# Reading a minibinder against an RsuA/RluA-like pseudouridine synthase domain, edit by edit

The surface being covered is mostly one strand of the target, Tyr10 to Ile15, with Asn8 in the loop before it and a helix carrying Asp46, Leu47 and Lys50 alongside. It is greasy in the middle and polar or charged at the edges. The target is a pseudouridine synthase RsuA/RluA-like domain-containing protein from unclassified Chlamydiota. The structures are modelled and the binding effects are computed estimates; nothing here was measured.

Target: MKQLDKENLYNILFIDNHLLVVNKSADFLTQGEEGTINLQDILKNDLKKKFQKKSVFLHALYRLDKPVSGILVFLRSQKALSRMNEDMRNKKINKKYLAVCENIFLEKEKVLENFLIHGSFKAKIVQKESANAKKAILKYKVLKEKNNLSLIEIDLITGRYHQIRAQLSNISHPVLGDKKYGSKKDFKKIALECVEISLIHPTLKEEKVFKIDSTLKF

Starting binder, 69 residues: MTYEERRKEMEKEIAELLEANGFKITIELLALISEALKDEKVREFLKKRGVEFKVDKDGGIQSRQVPPQ

Co-folded model of the target and the binder:
């Protein structure tokens, strides 16, 4: 059967009437403008085929940057969307990333707090909060060091545009391969992946934890 | 044809589908196999082939790559 999608842009981790959790491949948009290839539209089309409908409800809970891979959560009902957005605002959803960064960290564990402006090309770090500059918070922990590279674990507390990439670059530890934010190495993708999410199921009210094995070689 | 013979034929077909698809779990694949996944013996067979499926009583399907046995 050639009908199984040979592009293999995603792998399903969980599906029910409310949630669709996938592992997104790198170099695809989570969502985008009409006429662009993006994961949300691909998933909507696949769901339309399964249910033989002209339209389906599907909305991403959060985004991953185009070159970033890993876990994404989509909501399949209005109830799920409303409840999960509220949980996101109340910081009840925990996301964990792995990254390979340039250089050896002086501090092996730290909370980074900055204010970020969403620029047209990249995020900018500024000194004060304003209407356009939002607080950005993450925690990192160095797991391994090798060949002037560091493998780090990141607990992402806020989800601002390019947050991880900008905050790590700001402390002179750009994500490997992330040329936009100062990496000096050529790689096929940037070494950043969402590897775990913890949430409360919107109707069952049970904790769900989704994990993947990282594709980052270290 | 007995249930056991039918089940073993399904297991073979599902293994072929997984292999052809590079073990990627898509919506189309789940639509084809979701009924078969209700059988624990089918899930056990597939786990030995490298993919663990769990089905909750409300019909939610979870999948995870595992080492083959």
């Amino acid at each position: 059967m050639k009908q199984l999608d040979k592009e293999n842009l995603y792998n399903i981790l969980f599906i029910d009437n409310h949630l669709l959790v996938v592992n997104k491949s790198a170099d695809f948009l989570t969502q985008g403008e009409e006429g662009t290839i993006n994961l949300q539209d691909i998933l909507k089309n696949d769901l339309k085929k399964k249910f033989q409908k002209k339209s389906v409800f599907l909305h991403a809970l959060y985004r991953l940057d185009k070159p970033v891979s890993g876990i994404l959560v989509f909501l399949r009902s209005q109830k799920a969307l409303s409840r999960m957005n509220e949980d996101m605002r109340n910081k009840k959803i925990n996301k964990k990333y792995l990254a390979v960064c340039e250089n050896i960290f002086l501090e092996k564990e730290k909370v980074l707090e900055n204010f970020l402006i969403h620029g047209s090309f990249k995020a900018k770090i500024v000194q004060k909060e304003s209407a356009n500059a939002k607080k950005a918070i993450l925690k990192y922990k160095v797991l391994k060091e090798k060949n002037n590279l560091s493998l780090i674990e990141i607990d992402l507390i806020t989800g601002r545009y390019h947050q991880i990439r900008a905050q790590l670059s700001n402390i002179s530890h750009p994500v490997l391969g992330d040329k936009k934010y100062g990496s000096k190495k050529d790689f096929k993708k940037i070494a950043l992946e969402c590897v775990e999410i913890s949430l409360i199921h919107p109707t069952l009210k049970e904790e769900k934890v989704f994990k993947i094995d990282s594709t980052l070689k270290f | 044809m007995t249930y056991e013979e039918r089940r073993k034929e399904m297991e073979k077909e599902i293994a072929e589908l997984l292999e052809a698809n590079g073990f990627k779990i898509t919506i189309e694949l789940l639509a084809l196999i979701s009924e078969a996944l209700k059988d624990e013996k089918v899930r056990e067979f597939l786990k030995k082939r490298g993919v663990e499926f769990k089905v909750d009583k409300d019909g939610g399907i979870q999948s995870r790559q595992v080492p083959p046995q």

The binder meets the strand with a loop (Lys24 to Thr26), the helix after it (Ile27, Leu30, Ala31) and a strand of its own (Ile61 to Ser63). Each step below edits the incumbent, the best design so far.

## Step 1: Leu17Lys, Glu28Ser, Asp56Ile

Leu17 and Glu28 sit on binder helices without steady target contact. Asp56, on the binder's first strand, just grazes the target's Phe14 and Lys208.

Introducing all three into the binder lowers its predicted affinity for the target by a large margin, so the incumbent stays. The model no longer places the binder with confidence, leaving no new contacts to read. Perhaps Leu17Lys, a greasy-to-charged swap away from the target, upsets the binder itself, but the trio can't be separated.

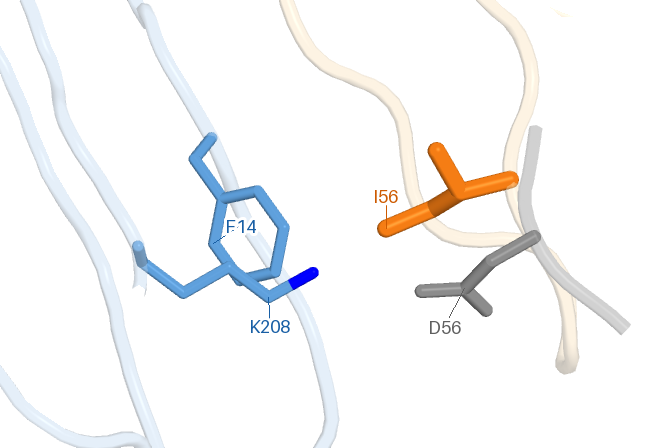
Close-up of Asp56Ile near the target's Phe14 and Lys208 (blue), with the old side chain gray and the new one orange. The close-ups each come from a single predicted structure, whose polar contacts are dashed; the text goes by what most predictions agree on, which may be fewer bonds.

## Step 2: Lys24Gln, Asp56Tyr

Lys24, in the binder's loop, rests against the target's Asn8. Asp56 is the same grazing residue as before.

Per the model, binding after this pair moves upward relative to the incumbent, and the double edit is carried forward. Gln24 keeps Asn8 and adds a side-chain hydrogen bond to the backbone of the target's Tyr10, while Tyr56 now lies against Phe14. An aromatic meeting an aromatic probably helps, though the two edits share the credit. There are small costs: Ile25 loses its packing against Asn11, and the binder's Asp58 now sits near the target's Asp16, like charge to like.

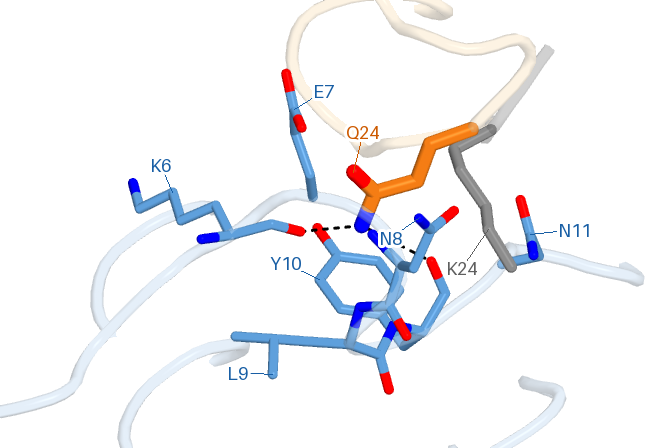
Close-up of Lys24Gln with the target's Asn8, Tyr10 and Asn11 among the residues drawn.

## Step 3: Glu13Lys, Glu40Pro, Ser63Ala

Glu13 and Glu40 are on binder helices, without steady target contact. Ser63, on the binder's second strand, hydrogen-bonds through its side chain to the backbone of the target's Ile12 and pairs backbone to backbone with Leu13.

Relative to the incumbent, the triple edit strengthened the predicted association with the target, and it becomes the new incumbent. Ala63 gives up the side-chain bond and keeps the backbone pairing. The contacts therefore don't explain the gain.

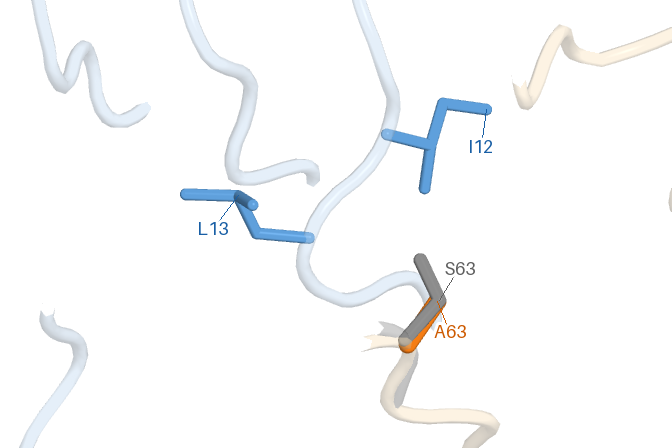
Close-up of Ser63Ala beside the target's Ile12 and Leu13.

## Step 4: Ile27Val, Ser34Ala, Gln62Glu

Ile27 opens the binder's second helix. Its backbone hydrogen-bonds to the target's Tyr10, and its side chain nestles among Ile12, Asp46, Leu47 and Lys50. Ser34 has no steady contact; Gln62 lies against Phe14 and Phe210.

This variant is predicted to show much weaker binding than the incumbent, which stays. No trustworthy pose comes back. Valine is smaller than isoleucine and may fill the spot less well, but Gln62Glu, which adds a charge beside aromatic rings, is an equally open suspect.

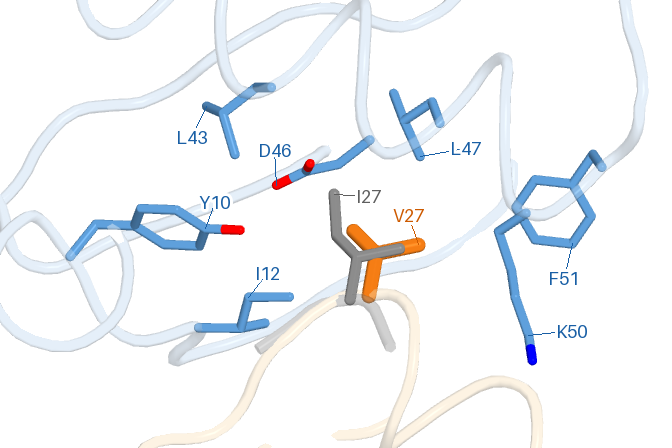
Close-up of Ile27Val with the target's Tyr10, Ile12, Asp46, Leu47 and Lys50 among the residues drawn.

## Step 5: Ala20Lys, Gln65Lys, Pro68Lys

Ala20 and Pro68 have no steady target contact, and Gln65, late in the binder's second strand, only brushes the target's Asn11.

Assessed together, the three lysines leave a binder predicted to perform about like the incumbent, so nothing is carried forward. Lys65 brushes Asn11 just as Gln65 did, and Gln62 loses its touch on Phe210. Little change is plausible where so little is touched.

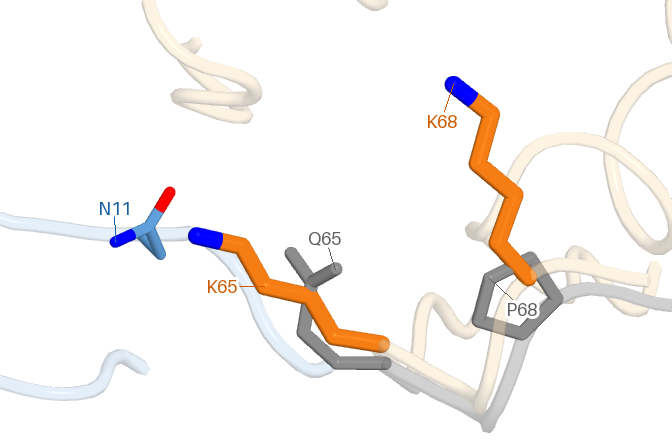
Close-up of Gln65Lys and Pro68Lys near the target's Asn11.

## Step 6: Ile25Tyr, Tyr56His

Ile25, in the binder's loop, holds the target through its backbone, bonding to Asn11 and pairing with Ile12. Tyr56 lies against Phe14 and hydrogen-bonds to Lys208.

With this pair, the binder is expected to bind far less tightly, and the incumbent stays. Yet the modelled contacts survive: Tyr25 keeps both backbone links and adds packing on Asn11, His56 keeps Phe14 and Lys208, and Asp58 picks up Leu204. The contact picture doesn't account for the drop, nor does it say which edit is to blame.

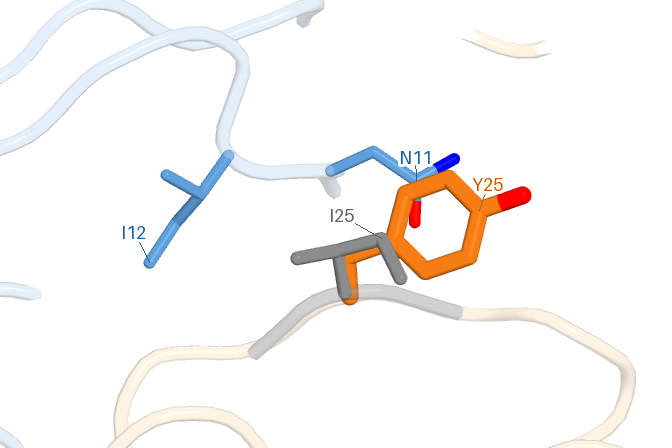
Close-up of Ile25Tyr beside the target's Asn11 and Ile12.

## Step 7: Leu30Arg, Ala31Ile, Gly60Ala

Leu30 and Ala31 are neighbours on the binder's second helix, the first against the target's Ile12, the second against Lys50. Gly60, on the second strand, skims Phe14, Ile15 and Asp16.

Introducing these edits is predicted to lower affinity for the target sharply; the incumbent stays. The pose is lost, so the reason is a guess: Leu30Arg puts a charge against greasy Ile12.

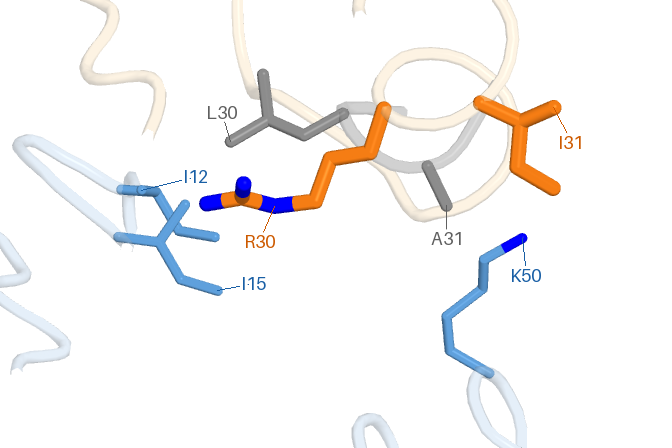
Close-up of Leu30Arg and Ala31Ile, laid onto the earlier design's pose, with the target's Ile12, Ile15 and Lys50.

## Step 8: Ile25Trp, Thr26Trp, Ala31Glu

Ile25 has the backbone links described above, its loop neighbour Thr26 rests on the target's Tyr10, and Ala31 sits against Lys50.

Per the model, binding relative to the incumbent moves steeply downward, and the edits are dropped. Again there is no reliable pose. Two large tryptophans side by side may simply be too bulky for this loop, though Ala31Glu came along too.

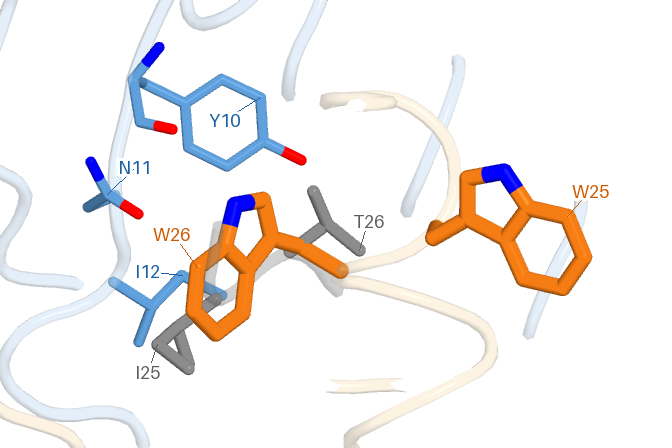
Close-up of Thr26Trp and Ile25Trp, laid onto the earlier design's pose, with the target's Tyr10, Asn11 and Ile12.

## Step 9: Pro40Glu, Ala63Ser, Gln65Lys

Pro40 has no steady target contact, Ala63 pairs its backbone with the target's Leu13, and Gln65 brushes Asn11.

Relative to the incumbent, this trio did not noticeably alter the predicted association with the target, so the incumbent stays. Ser63 regains the side-chain bond to the backbone of Ile12, but Ile27 loses its backbone bond to Tyr10. One may offset the other.

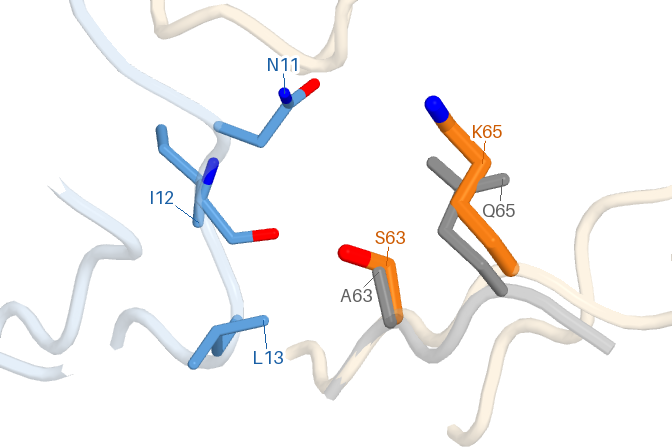
Close-up of Ala63Ser and Gln65Lys near the target's Asn11, Ile12 and Leu13.

## Step 10: Gln24Leu, Ala31Lys, Gly60Lys

Gln24 rests on the target's Asn8 and bonds to the backbone of Tyr10, Ala31 sits against Lys50, and Gly60 skims Phe14, Ile15 and Asp16.

The model has this variant down for far weaker predicted binding than the incumbent, which stays. No dependable pose remains. Leucine's side chain cannot make glutamine's hydrogen bond, which may be part of the loss, but the two new lysines are just as suspect.

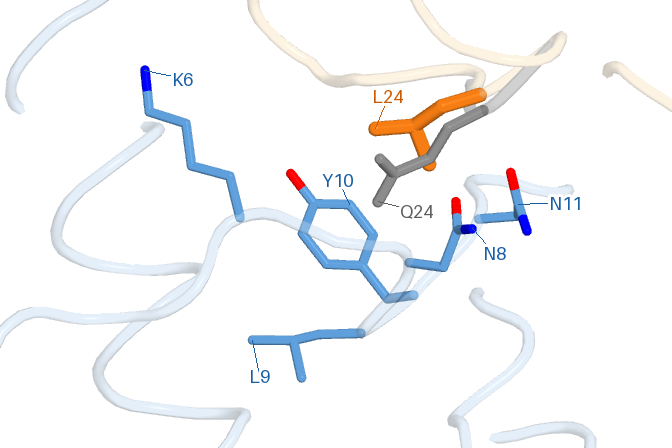
Close-up of Gln24Leu, laid onto the earlier design's pose, with the target's Asn8, Tyr10 and Asn11 among the residues drawn.

## Step 11: Ile14Ala, Ala36Pro, Gln65Lys

Ile14 and Ala36 lie on binder helices with no steady target contact. Gln65 brushes the target's Asn11.

Assessed as a set, these edits give a binder predicted to outperform the incumbent, and they are carried forward. The contacts at all three positions read as before, so they don't explain the gain. Gln65Lys had already appeared in two sets that changed little, which hints at the other two edits without separating them.

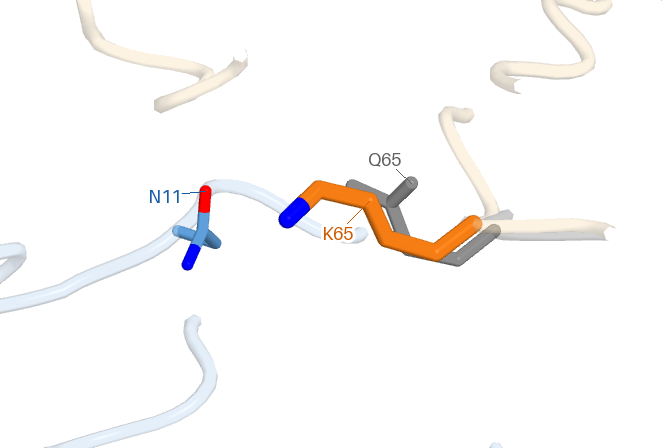
Close-up of Gln65Lys near the target's Asn11.

## Step 12: Gln24Lys, Pro36Phe, Lys65Arg

Gln24 has its Asn8 and Tyr10 contacts, Pro36 has no steady target contact, and Lys65 brushes Asn11.

With these edits, the binder is expected to bind less tightly, and the incumbent stays. Lys24 still rests on Asn8 but loses the bond to the Tyr10 backbone; Arg65 brushes Asn11 as before. That lost bond is a likely contributor, with Pro36Phe not ruled out.

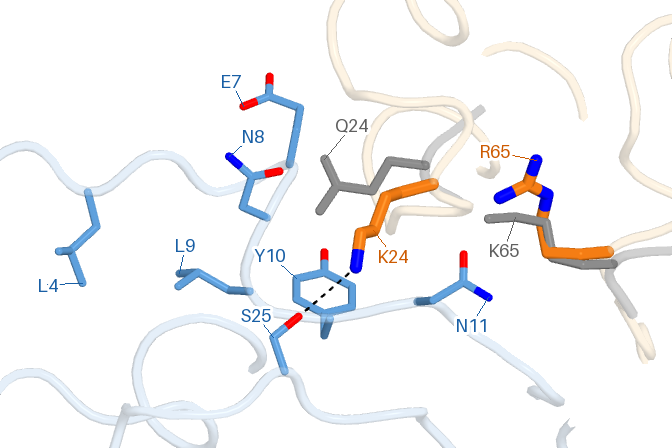
Close-up of Gln24Lys and Lys65Arg with the target's Asn8, Tyr10 and Asn11 among the residues drawn.

## Step 13: Gln24Glu, Ala31Leu, Ile61Val

Gln24 and Ala31 are as described, and Ile61 on the binder's second strand pairs backbone to backbone with the target's Ile15.

Introducing this trio lowers the binder's predicted affinity for the target, so the incumbent stays. Glu24 keeps Asn8 but bonds to Asn11 instead of the Tyr10 backbone. Leu31 still meets Lys50, and Val61 still pairs with Ile15. The exchanged bond at position 24 is the visible difference, and perhaps the cause.

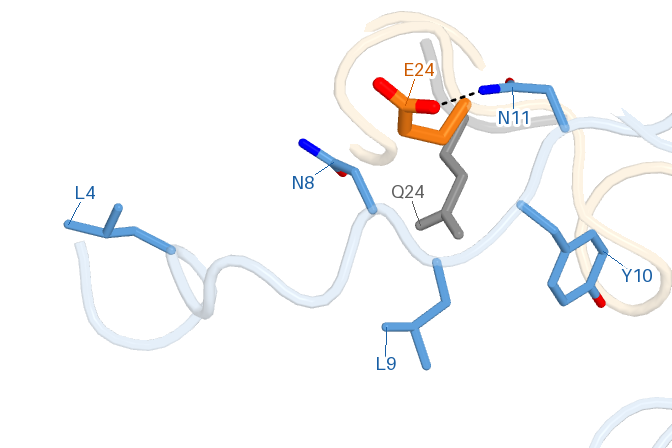
Close-up of Gln24Glu with the target's Asn8, Tyr10 and Asn11 among the residues drawn.

## Step 14: Gln24Asp, Lys65Asn

Gln24 again starts with Asn8 and the Tyr10 backbone, and Lys65 with its light touch on Asn11.

Per the model, binding relative to the incumbent moves far downward, and the incumbent stays. Asp24 packs against and hydrogen-bonds to Asn8, but the Tyr10 bond is gone, and Asn65 touches nothing steadily. Aspartate is shorter than glutamine, which may be why it falls short.

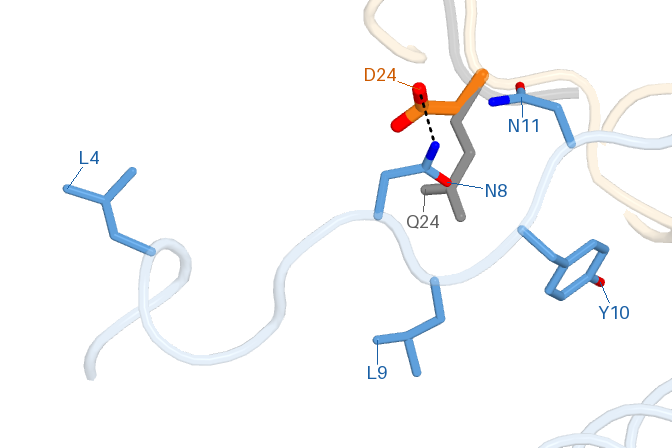
Close-up of Gln24Asp with the target's Asn8, Tyr10 and Asn11 among the residues drawn.

## Step 15: Ile27Lys, Asp58Asn, Ile61Thr

Ile27 fills its spot among the target's Ile12, Asp46, Leu47 and Lys50, with a backbone bond to Tyr10. Asp58 is the loop residue near Asp16, and Ile61 pairs with Ile15.

Relative to the incumbent, this trio greatly weakened the predicted association with the target and is dropped. The pose is not reliable enough to read. A charged lysine suits greasy Ile12 and Leu47 poorly, a probable factor. Whether Asp58Asn alone would ease the clash of charges stays untested.

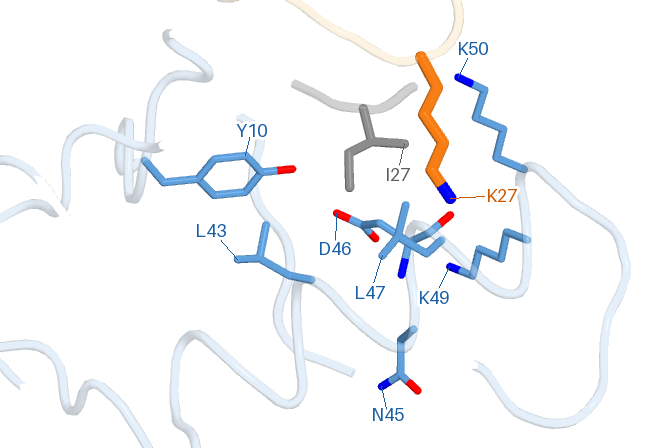
Close-up of Ile27Lys, laid onto the earlier design's pose, with the target's Tyr10, Asp46, Leu47 and Lys50 among the residues drawn.

## Step 16: Ile25Phe, Thr26Phe

Ile25 holds Asn11 and Ile12 through its backbone, and Thr26 rests on the target's Tyr10.

This variant's predicted binding is much weaker than the incumbent's, and the incumbent stays. The model offers no confident placement. Both phenylalanines are bulkier than what they replace, and crowding is a fair guess.

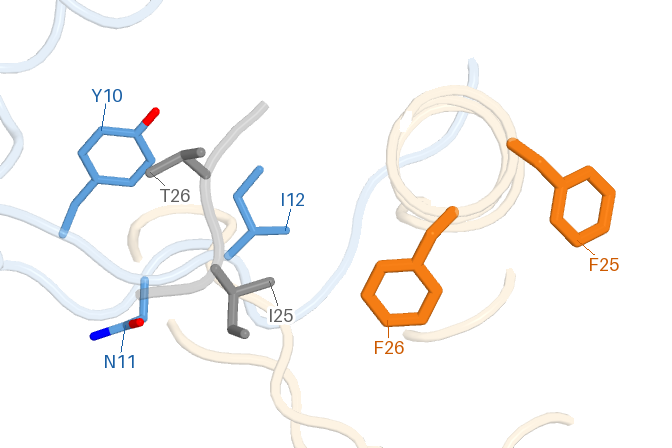
Close-up of Thr26Phe and Ile25Phe, laid onto the earlier design's pose, with the target's Tyr10, Asn11 and Ile12.

## The design that stands

The overall best is the incumbent from step 11, predicted to bind far better than the starting design.

Final binder: MTYEERRKEMEKKAAELLEANGFQITIELLALISEPLKDPKVREFLKKRGVEFKVYKDGGIQARKVPPQ

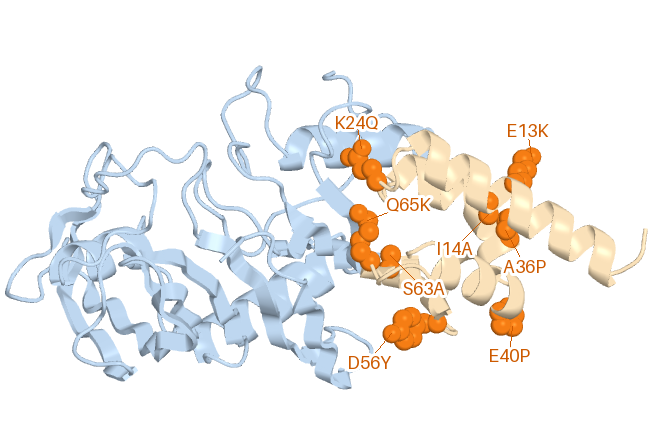
The whole final complex, target pale blue and binder pale orange, with the side chains that differ from the start as orange spheres.

## What this target wants from a binder

The predictions favor glutamine at binder position 24, resting on the target's Asn8 and bonding to the Tyr10 backbone. Lysine, leucine, glutamate and aspartate all came out lower there, though always alongside other edits.

Next to it, keep isoleucine at 25 and threonine at 26. Every set with an aromatic at 25 fell sharply in the predictions, two of them with an aromatic at 26 as well. On the helix, keep greasy isoleucine at 27 and leucine at 30 against Ile12, and small alanine at 31 beside Lys50. Sets that changed any of these were predicted to do worse, but none was tested alone.

On the strands, tyrosine at 56 suits Phe14. Positions 61 and 63 work largely through their backbones, and 63 seems to tolerate either serine or alanine. Leave glycine at 60 and neutral glutamine at 62, with the same caution about mixed edits. Asp58 near the target's Asp16 remains a possible weak spot.

Above all, the predictions favor avoiding charge against the greasy centre and bulk in the loop. Predicted gains can also come from positions that never touch the target, as step 11 suggests, for reasons the contacts don't show.